# Designing a nanobody against a phage tail assembly protein

The target is a phage tail assembly protein from Acetobacteraceae, possibly a single domain of it: MTKKNVKVIKFDEIEVGGVKYDNVTVRKPTFGEKYLPQKKFKTTPPSPEEFLDYQIQLACKITDLPVEVFMQLESNVGEEIIDFLN

The starting nanobody, numbered sequentially along the chain, is: QVQLQESGGGLVQAGGSLRLSCAVSGSISSIKFVDWYRQAPGKQRELVASLLLGVITGYADSVKGRFTITRDNAKNTVYLQMNSLKPEDTAVYYCHAGTVLEYIRGPGSGYWGQGTQVTVSS

Predicted structure:
Amino acid sequence: MTKKNVKVIKFDEIEVGGVKYDNVTVRKPTFGEKYLPQKKFKTTPPSPEEFLDYQIQLACKITDLPVEVFMQLESNVGEEIIDFLN
Amino acid sequence: QVQLQESGGGLVQAGGSLRLSCAVSGSISSIKFVDWYRQAPGKQRELVASLLLGVITGYADSVKGRFTITRDNAKNTVYLQMNSLKPEDTAVYYCHAGTVLEYIRGPGSGYWGQGTQVTVSS
């Protein structure tokens, strides 16, 4: 189910710190959320590694997922989140 | 599928200018970066200019101040304006484009054009 600014993504259960996760709601970032952190890039354009780190930080901020949960997602789920944010 | 077609190459005298075009067609909504690379004979292909997420631009040190990357959304075309050309700029110029994830995976991923020759004579 996808609204204009929101997408719900389901995934196989992940448990971290006794808390269970099996879905996430992803909203579109605001302009500031997406572009202000880019001023911290070490190079312009950023390296692939730096750009991936930026994408993970943005994704965790937008989803409120702990980074430990995000890093345990199946790759297609993490990629789906990143695609929605961009 | 995405298709990239470069044009605008040619022979130019040192100090002159050229504008290269990279026309993007097909599933263009997925394209989130467009880069220009160049490859001189016997040399490795090198990044010249990049346009990421429509707003982040970057240039190789050897071309800063002389080259400008821009985009015309109505024409789905990215341009490389090359001013103050030098014989050292002689190369085949390629455009490279893809999704955010293809940018992260690197130049072995995404789409490449066939290239356009730029020759700068003294």

Every structure and outcome here comes from computational prediction, and none from an assay.

## CDR3 and the target's F51

Binder I104 rests against target F51 and L52. Assume I104L is introduced: is binding predicted to drop? Yes, it is, and the starting design remains the baseline. Leucine keeps those neighbours and adds target P48, so lost contact is not the explanation. Isoleucine's branching near the backbone may suit this spot better.

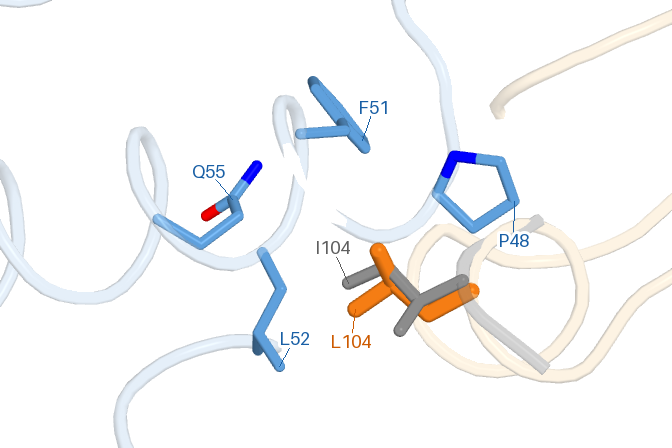
I104L beside target P48, F51, L52 and Q55, with the old side chain gray, the new one orange and target residues blue. Only one of the repeated predictions is pictured each time, with dashes for its possible hydrogen bonds; the text follows the consensus of the predictions, so the two can differ.

Binder G58 only grazes target T44 and P45, while I104 lies against target F51 and L52. Does pairing G58P with I104P leave predicted binding unchanged? No, it falls sharply, and the mutant cannot be placed reliably on the target. Proline restricts the backbone and could distort either loop, so neither replacement can be singled out.

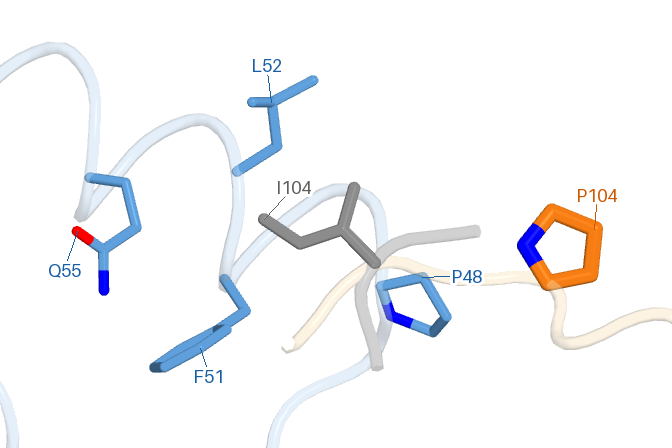
I104P, overlaid on the baseline's pose, near target P48, F51, L52 and Q55.

Binder Y103 hydrogen-bonds to the backbone of target P46 and leans on target F51. Does Y103P reduce predicted affinity? Yes, it seems to decrease greatly, and no dependable complex emerges. Proline has neither an aromatic ring nor a hydrogen-bond donor, so it probably fails at both of tyrosine's jobs.

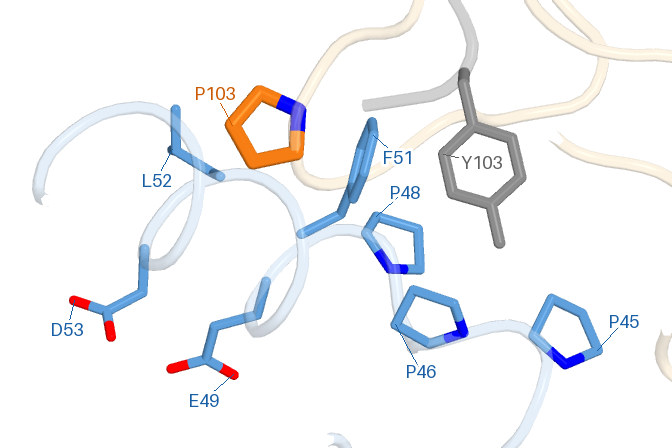
Y103P, superimposed on the baseline's pose, with target P45, P46, P48, F51 and L52 nearby.

## Around the target's proline-rich loop

Binder I56 contacts target Q38, and binder T57 brushes target T44 and P45. Suppose I56Y and T57I are made together: is binding predicted to drop? No, it is predicted to rise, and this mutant becomes the baseline. Y56 lies against target F41, P45 and P46, binder L52 gains target P45, and I57 stays peripheral. Covering those nonpolar rings is a plausible benefit, though the pair does not isolate either replacement.

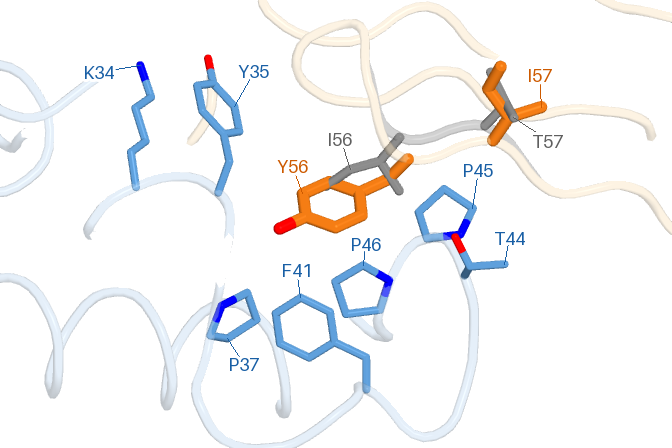
I56Y and T57I near target Y35, F41, T44, P45 and P46.

Binder Y103 holds the target's P46 backbone and F51, and I104 meets target F51 and L52. Is predicted binding unchanged by Y103N with I104V? No, it goes down steeply, leaving the binding position uncertain. Both side chains shrink, which probably leaves too little nonpolar surface against target F51.

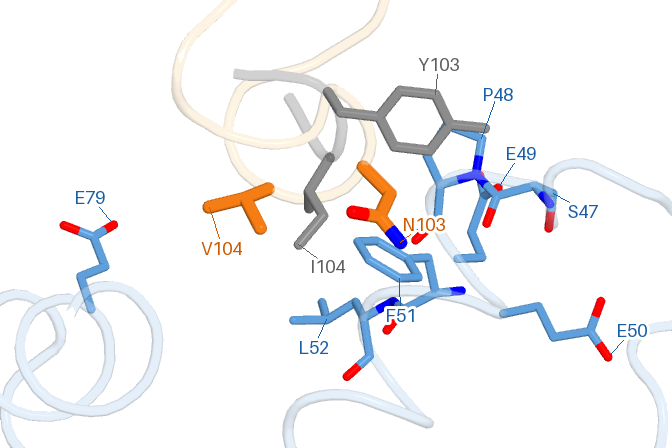
Y103N and I104V, placed on the baseline's pose, near target P48, F51 and L52.

Binder L52 covers target P45, P46 and F51, and Y103 also engages the latter two. Do L52S and Y103E lower predicted affinity? Yes, by a wide margin, and the model finds no convincing arrangement. A small polar group and a negative charge are both likely to be poor partners for this hydrophobic patch.

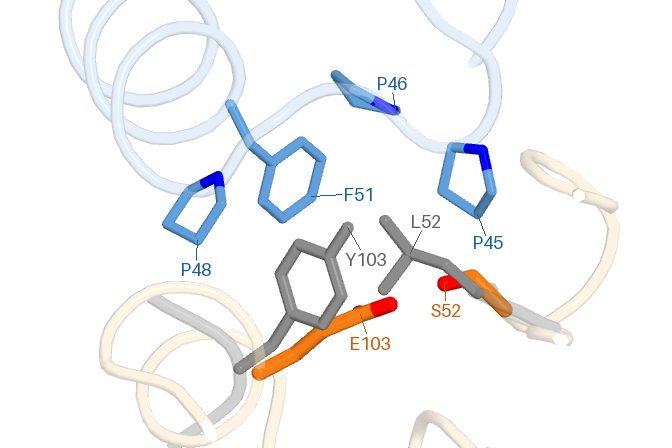
L52S and Y103E, overlaid on the baseline's pose, beside target P45, P46, P48 and F51.

## The helical face and its rim

Binder L53 touches target Y35 and F51. Assume L53Y is introduced: is binding predicted to drop? No, it is predicted to improve, and Y53 joins the baseline. Tyrosine keeps both contacts, reaches target K34 and N86, and hydrogen-bonds to target Q55 and N86. Binder K32 also settles against target N86, though close to the like-charged target K34. A ring with a polar tip seems well matched to a site where aromatic and amide side chains meet.

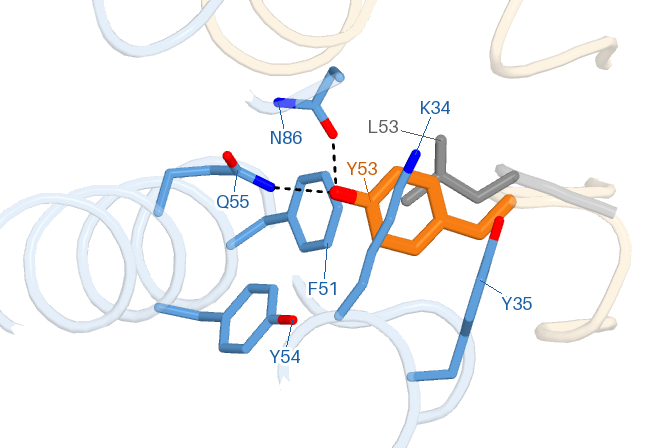
L53Y among target K34, Y35, F51, Y54, Q55 and N86.

Binder V55 now only skims target Y35, as G58 does target T44 and P45. Does V55A with G58P leave predicted binding unchanged? No, it declines heavily. Both new residues make only faint contact. Binder Y56 gains target K39 and a backbone hydrogen bond with target Q38, while binder L52 loses target P45 and binder K32 no longer rests against target N86. The shifts suggest a displaced CDR2, perhaps forced by proline.

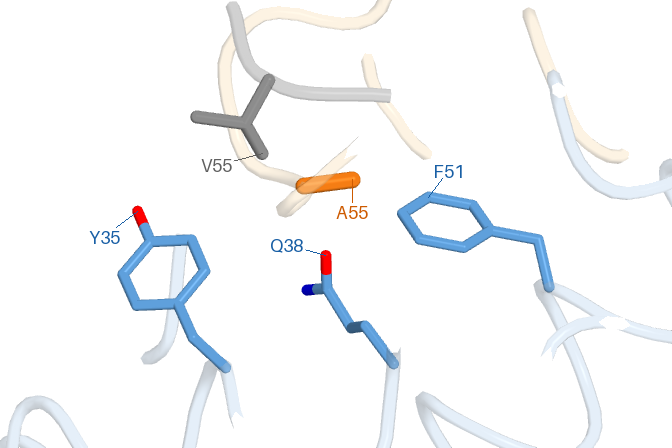
V55A near target Y35, Q38 and F51, with the old binder overlaid on the new pose.

Binder Y53 spans target K34, Y35, F51, Q55 and N86, whereas G58 sits at the margin by target T44 and P45. Do Y53N and G58S reduce predicted affinity? Yes, it seems to fall a long way, with no trustworthy placement of the binder. Asparagine can form hydrogen bonds but lacks tyrosine's ring and reach, a likely problem, although serine may contribute.

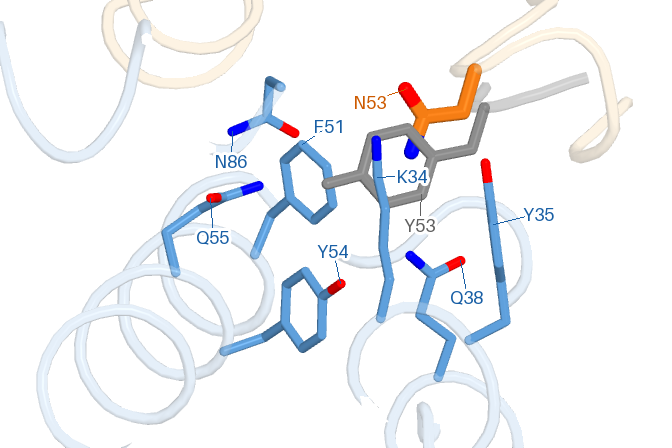
Y53N with target K34, Y35, Q38, F51, Q55 and N86 around it.

Binder Y103 still bridges the target's P46 backbone and F51. With Y103D, is binding predicted to drop? Yes, severely, and the complex is no longer modelled with confidence. Aspartate is short and normally cannot donate a hydrogen bond from its side chain. Like proline, asparagine and glutamate here, it lacks the ring that appears to matter.

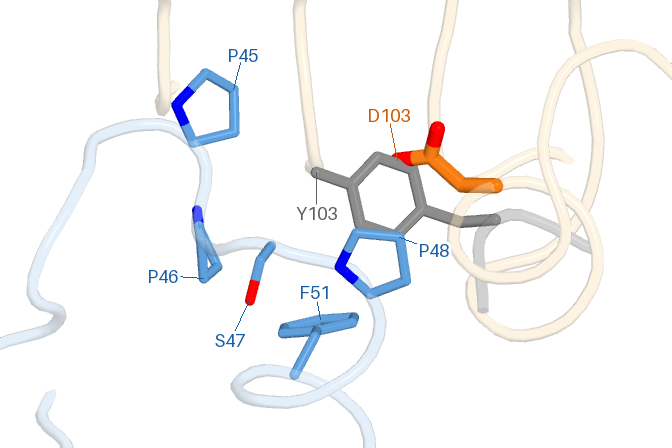
Y103D, superimposed on the baseline's pose, near target P45, P46, S47, P48 and F51.

Binder I57 and G58 both lie just within reach of target T44 and P45. Do I57T and G58S leave predicted binding unchanged? No, it goes down. S58 contacts target P45, and binder Y53 and Y56 engage target Q38, but binder S50 loses target P45 and Y53 loses target K34. Either replacement might nudge the loop out of place. The milder loss suggests that Y53N did much of the damage when it accompanied G58S.

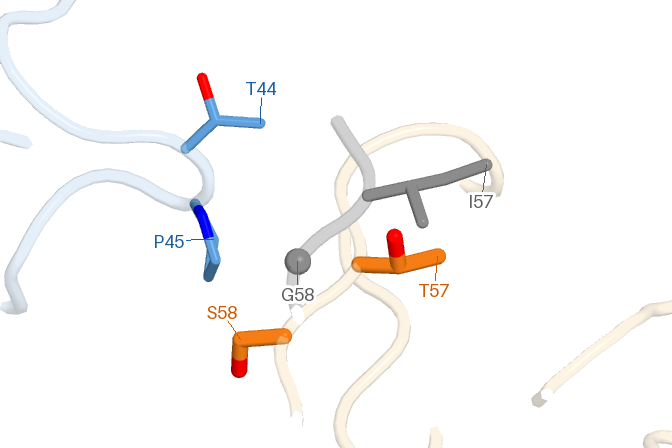
I57T and G58S beside target T44 and P45.

Binder V55 makes only glancing contact with target Y35. Does V55D reduce predicted affinity? Yes, it seems to decrease. Aspartate finds no lasting partner, and binder Y53 loses target K34 and Y35, although binder Y56 gains a hydrogen bond to target Q38. The cost may be indirect, through the seating of neighbouring residues.

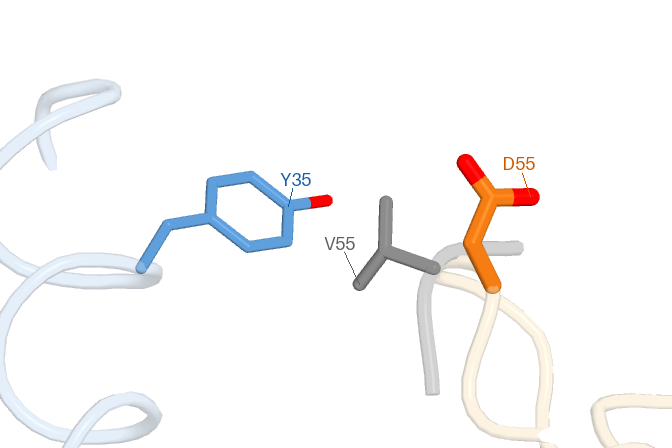
V55D next to target Y35.

Binder Y53 lies against target K34, Y35 and F51 and hydrogen-bonds to target Q55 and N86. Assume Y53P is introduced: is binding predicted to drop? Yes, drastically. Proline merely brushes target Q38, and binder K32 loses its hold on target N86. Removing tyrosine while constraining the backbone probably loosens this whole side of the interface.

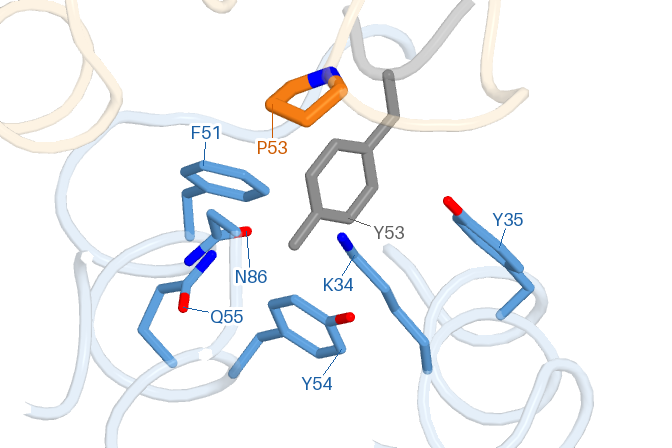
Y53P among target K34, Y35, F51, Y54, Q55 and N86.

Binder V55 skims target Y35, and Y56 covers target F41, P45 and P46. Does V55D combined with Y56L leave predicted binding unchanged? No, it goes up, and both replacements enter the baseline. L56 meets target F41, T44 and P45, while D55 again has no steady partner. Binder Y53 loses Y35 and its close fit to N86 on the target, though it keeps its hydrogen bonds, and binder K32 is no longer near target K34. Since V55D alone is unfavorable, leucine is the likely source of the gain, perhaps fitting the target's loop better than a bulky ring.

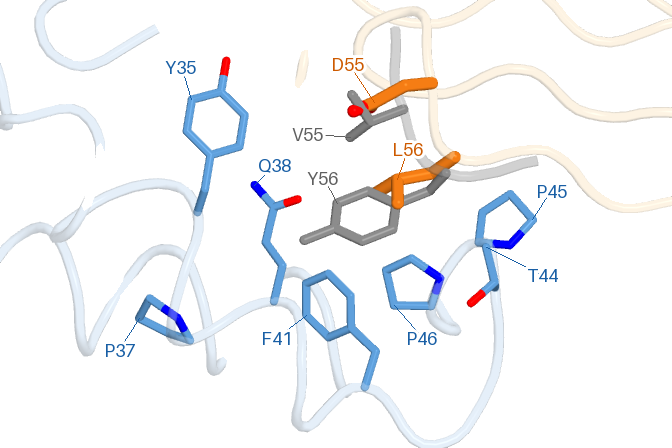
V55D and Y56L near target Y35, Q38, F41, T44, P45 and P46.

## Between the target's F51 and N86

Binder V100 nestles against target F51, Q55 and N86, and G58 grazes target T44 and P45. Do G58R and V100A reduce predicted affinity? Yes, markedly. R58 makes fuller contact with target T44 and P45, but A100 loses target Q55 and binder Y53 loses target K34. Alanine may underfill its site, or arginine may disturb CDR2.

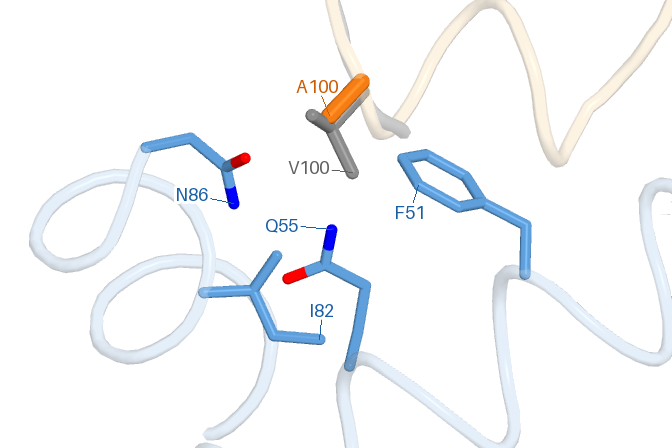
V100A beside target F51, Q55, I82 and N86.

Binder K32, in CDR1, touches target N86 and hydrogen-bonds to its backbone. Suppose K32Y is made: is binding predicted to drop? Yes, by a large amount. Y32 trades N86 for target F51, binder Y53 loses target K34 and F51, and binder L52 loses target P46. The ring may crowd CDR2. N86 also ends the target chain as modelled, so its terminal carboxylate may favor lysine's positive charge.

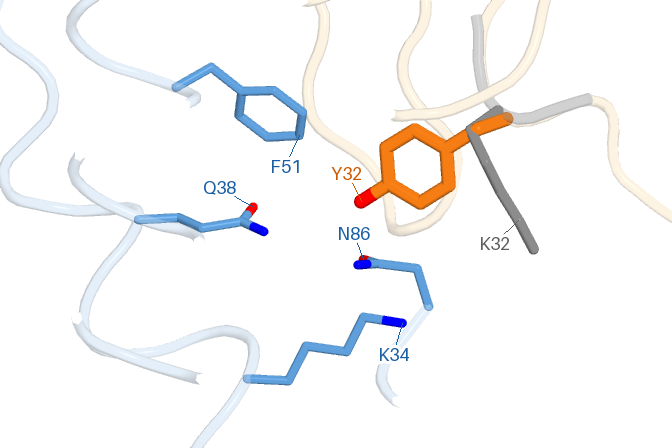
K32Y near target K34, Q38, F51 and N86.

Binder I104 sits against target F51 and L52. Does I104F leave predicted binding unchanged? No, it falls considerably. Phenylalanine keeps both contacts and adds target Q55, while binder Y103 gains target P48 and binder Y53 gains target N86. These additions do not explain the loss. As with leucine, shape may matter more than extra contact.

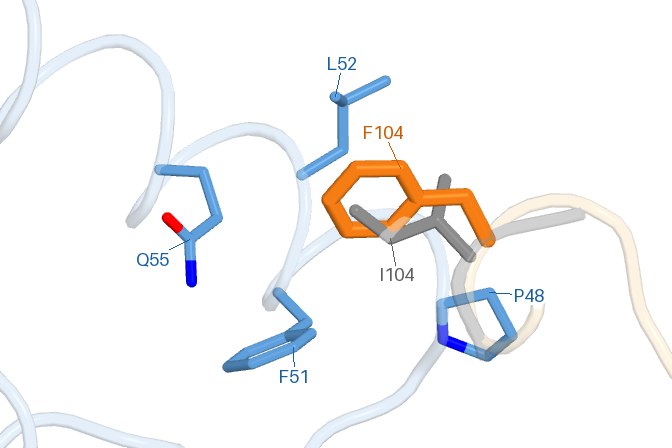
I104F beside target P48, F51, L52 and Q55.

Binder L56 meets target F41, T44 and P45, and V100 meets target F51, Q55 and N86. Do L56A and V100T reduce predicted affinity? Yes, it seems to decrease greatly. A56 retains only target P45. T100 keeps valine's neighbours, but binder Y53 loses K34, F51 and its hydrogen bond to Q55 on the target. Lost bulk at 56 and added polarity at 100 are both plausible causes.

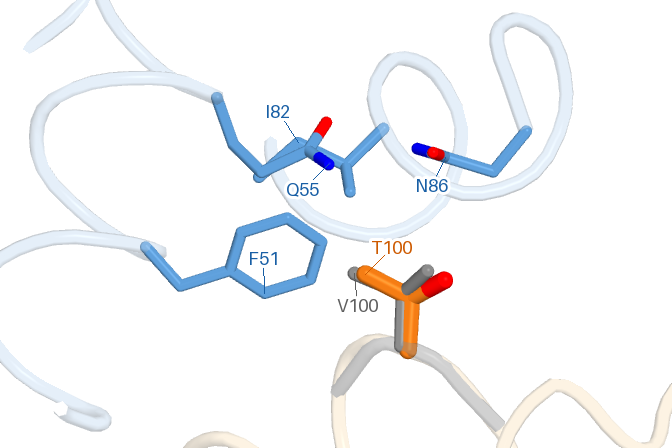
V100T beside target F51, Q55, I82 and N86.

## What this target wants from a binder

The best design comes from the V55D and Y56L mutant. It differs from the start by L53Y, V55D, I56L and T57I, has a confidently modelled interface, and is predicted to bind far better: QVQLQESGGGLVQAGGSLRLSCAVSGSISSIKFVDWYRQAPGKQRELVASLLYGDLIGYADSVKGRFTITRDNAKNTVYLQMNSLKPEDTAVYYCHAGTVLEYIRGPGSGYWGQGTQVTVSS

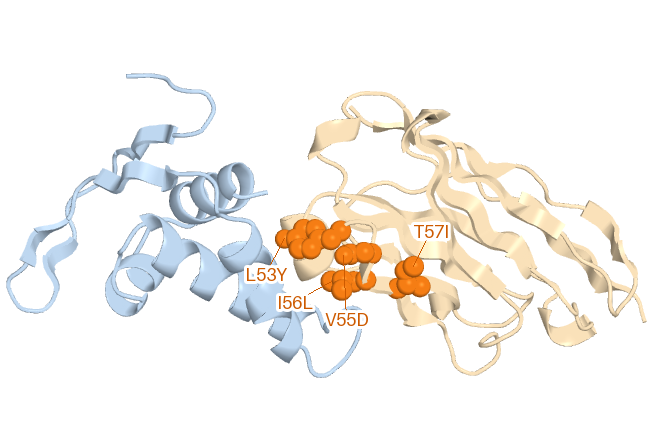
The final complex, with the target pale blue, the binder pale orange and the side chains that differ from the start as orange spheres.

The predictions favor a hydrophobic cluster around target F51, formed by binder L52, Y53, V100, Y103 and I104. Tyrosine suits binder positions 53 and 103, where it combines ring contact with hydrogen bonds, to target Q55 and N86 and to the target's P46 backbone respectively. Isoleucine is preferred at 104 over leucine or phenylalanine. Nonpolar side chains also appear to suit 52 and 100, though these are only changed in pairs.

At the edges, the predictions favor leucine at binder 56, against target F41, T44 and P45, and lysine at binder 32, against target N86. D55 and I57 are carried along without evidence that either helps alone. Binder S50 touches target P45, L101 touches target E79 and I82, and R105 forms a salt bridge with target E79, but none of these is varied.

The predictions disfavor proline in the contact loops, small or acidic substitutes for the tyrosines at 53 and 103, and aromatic rings at 32 or 104. Glycine looks the safest choice at 58, since every mutant that replaces it fares worse, though always alongside another replacement.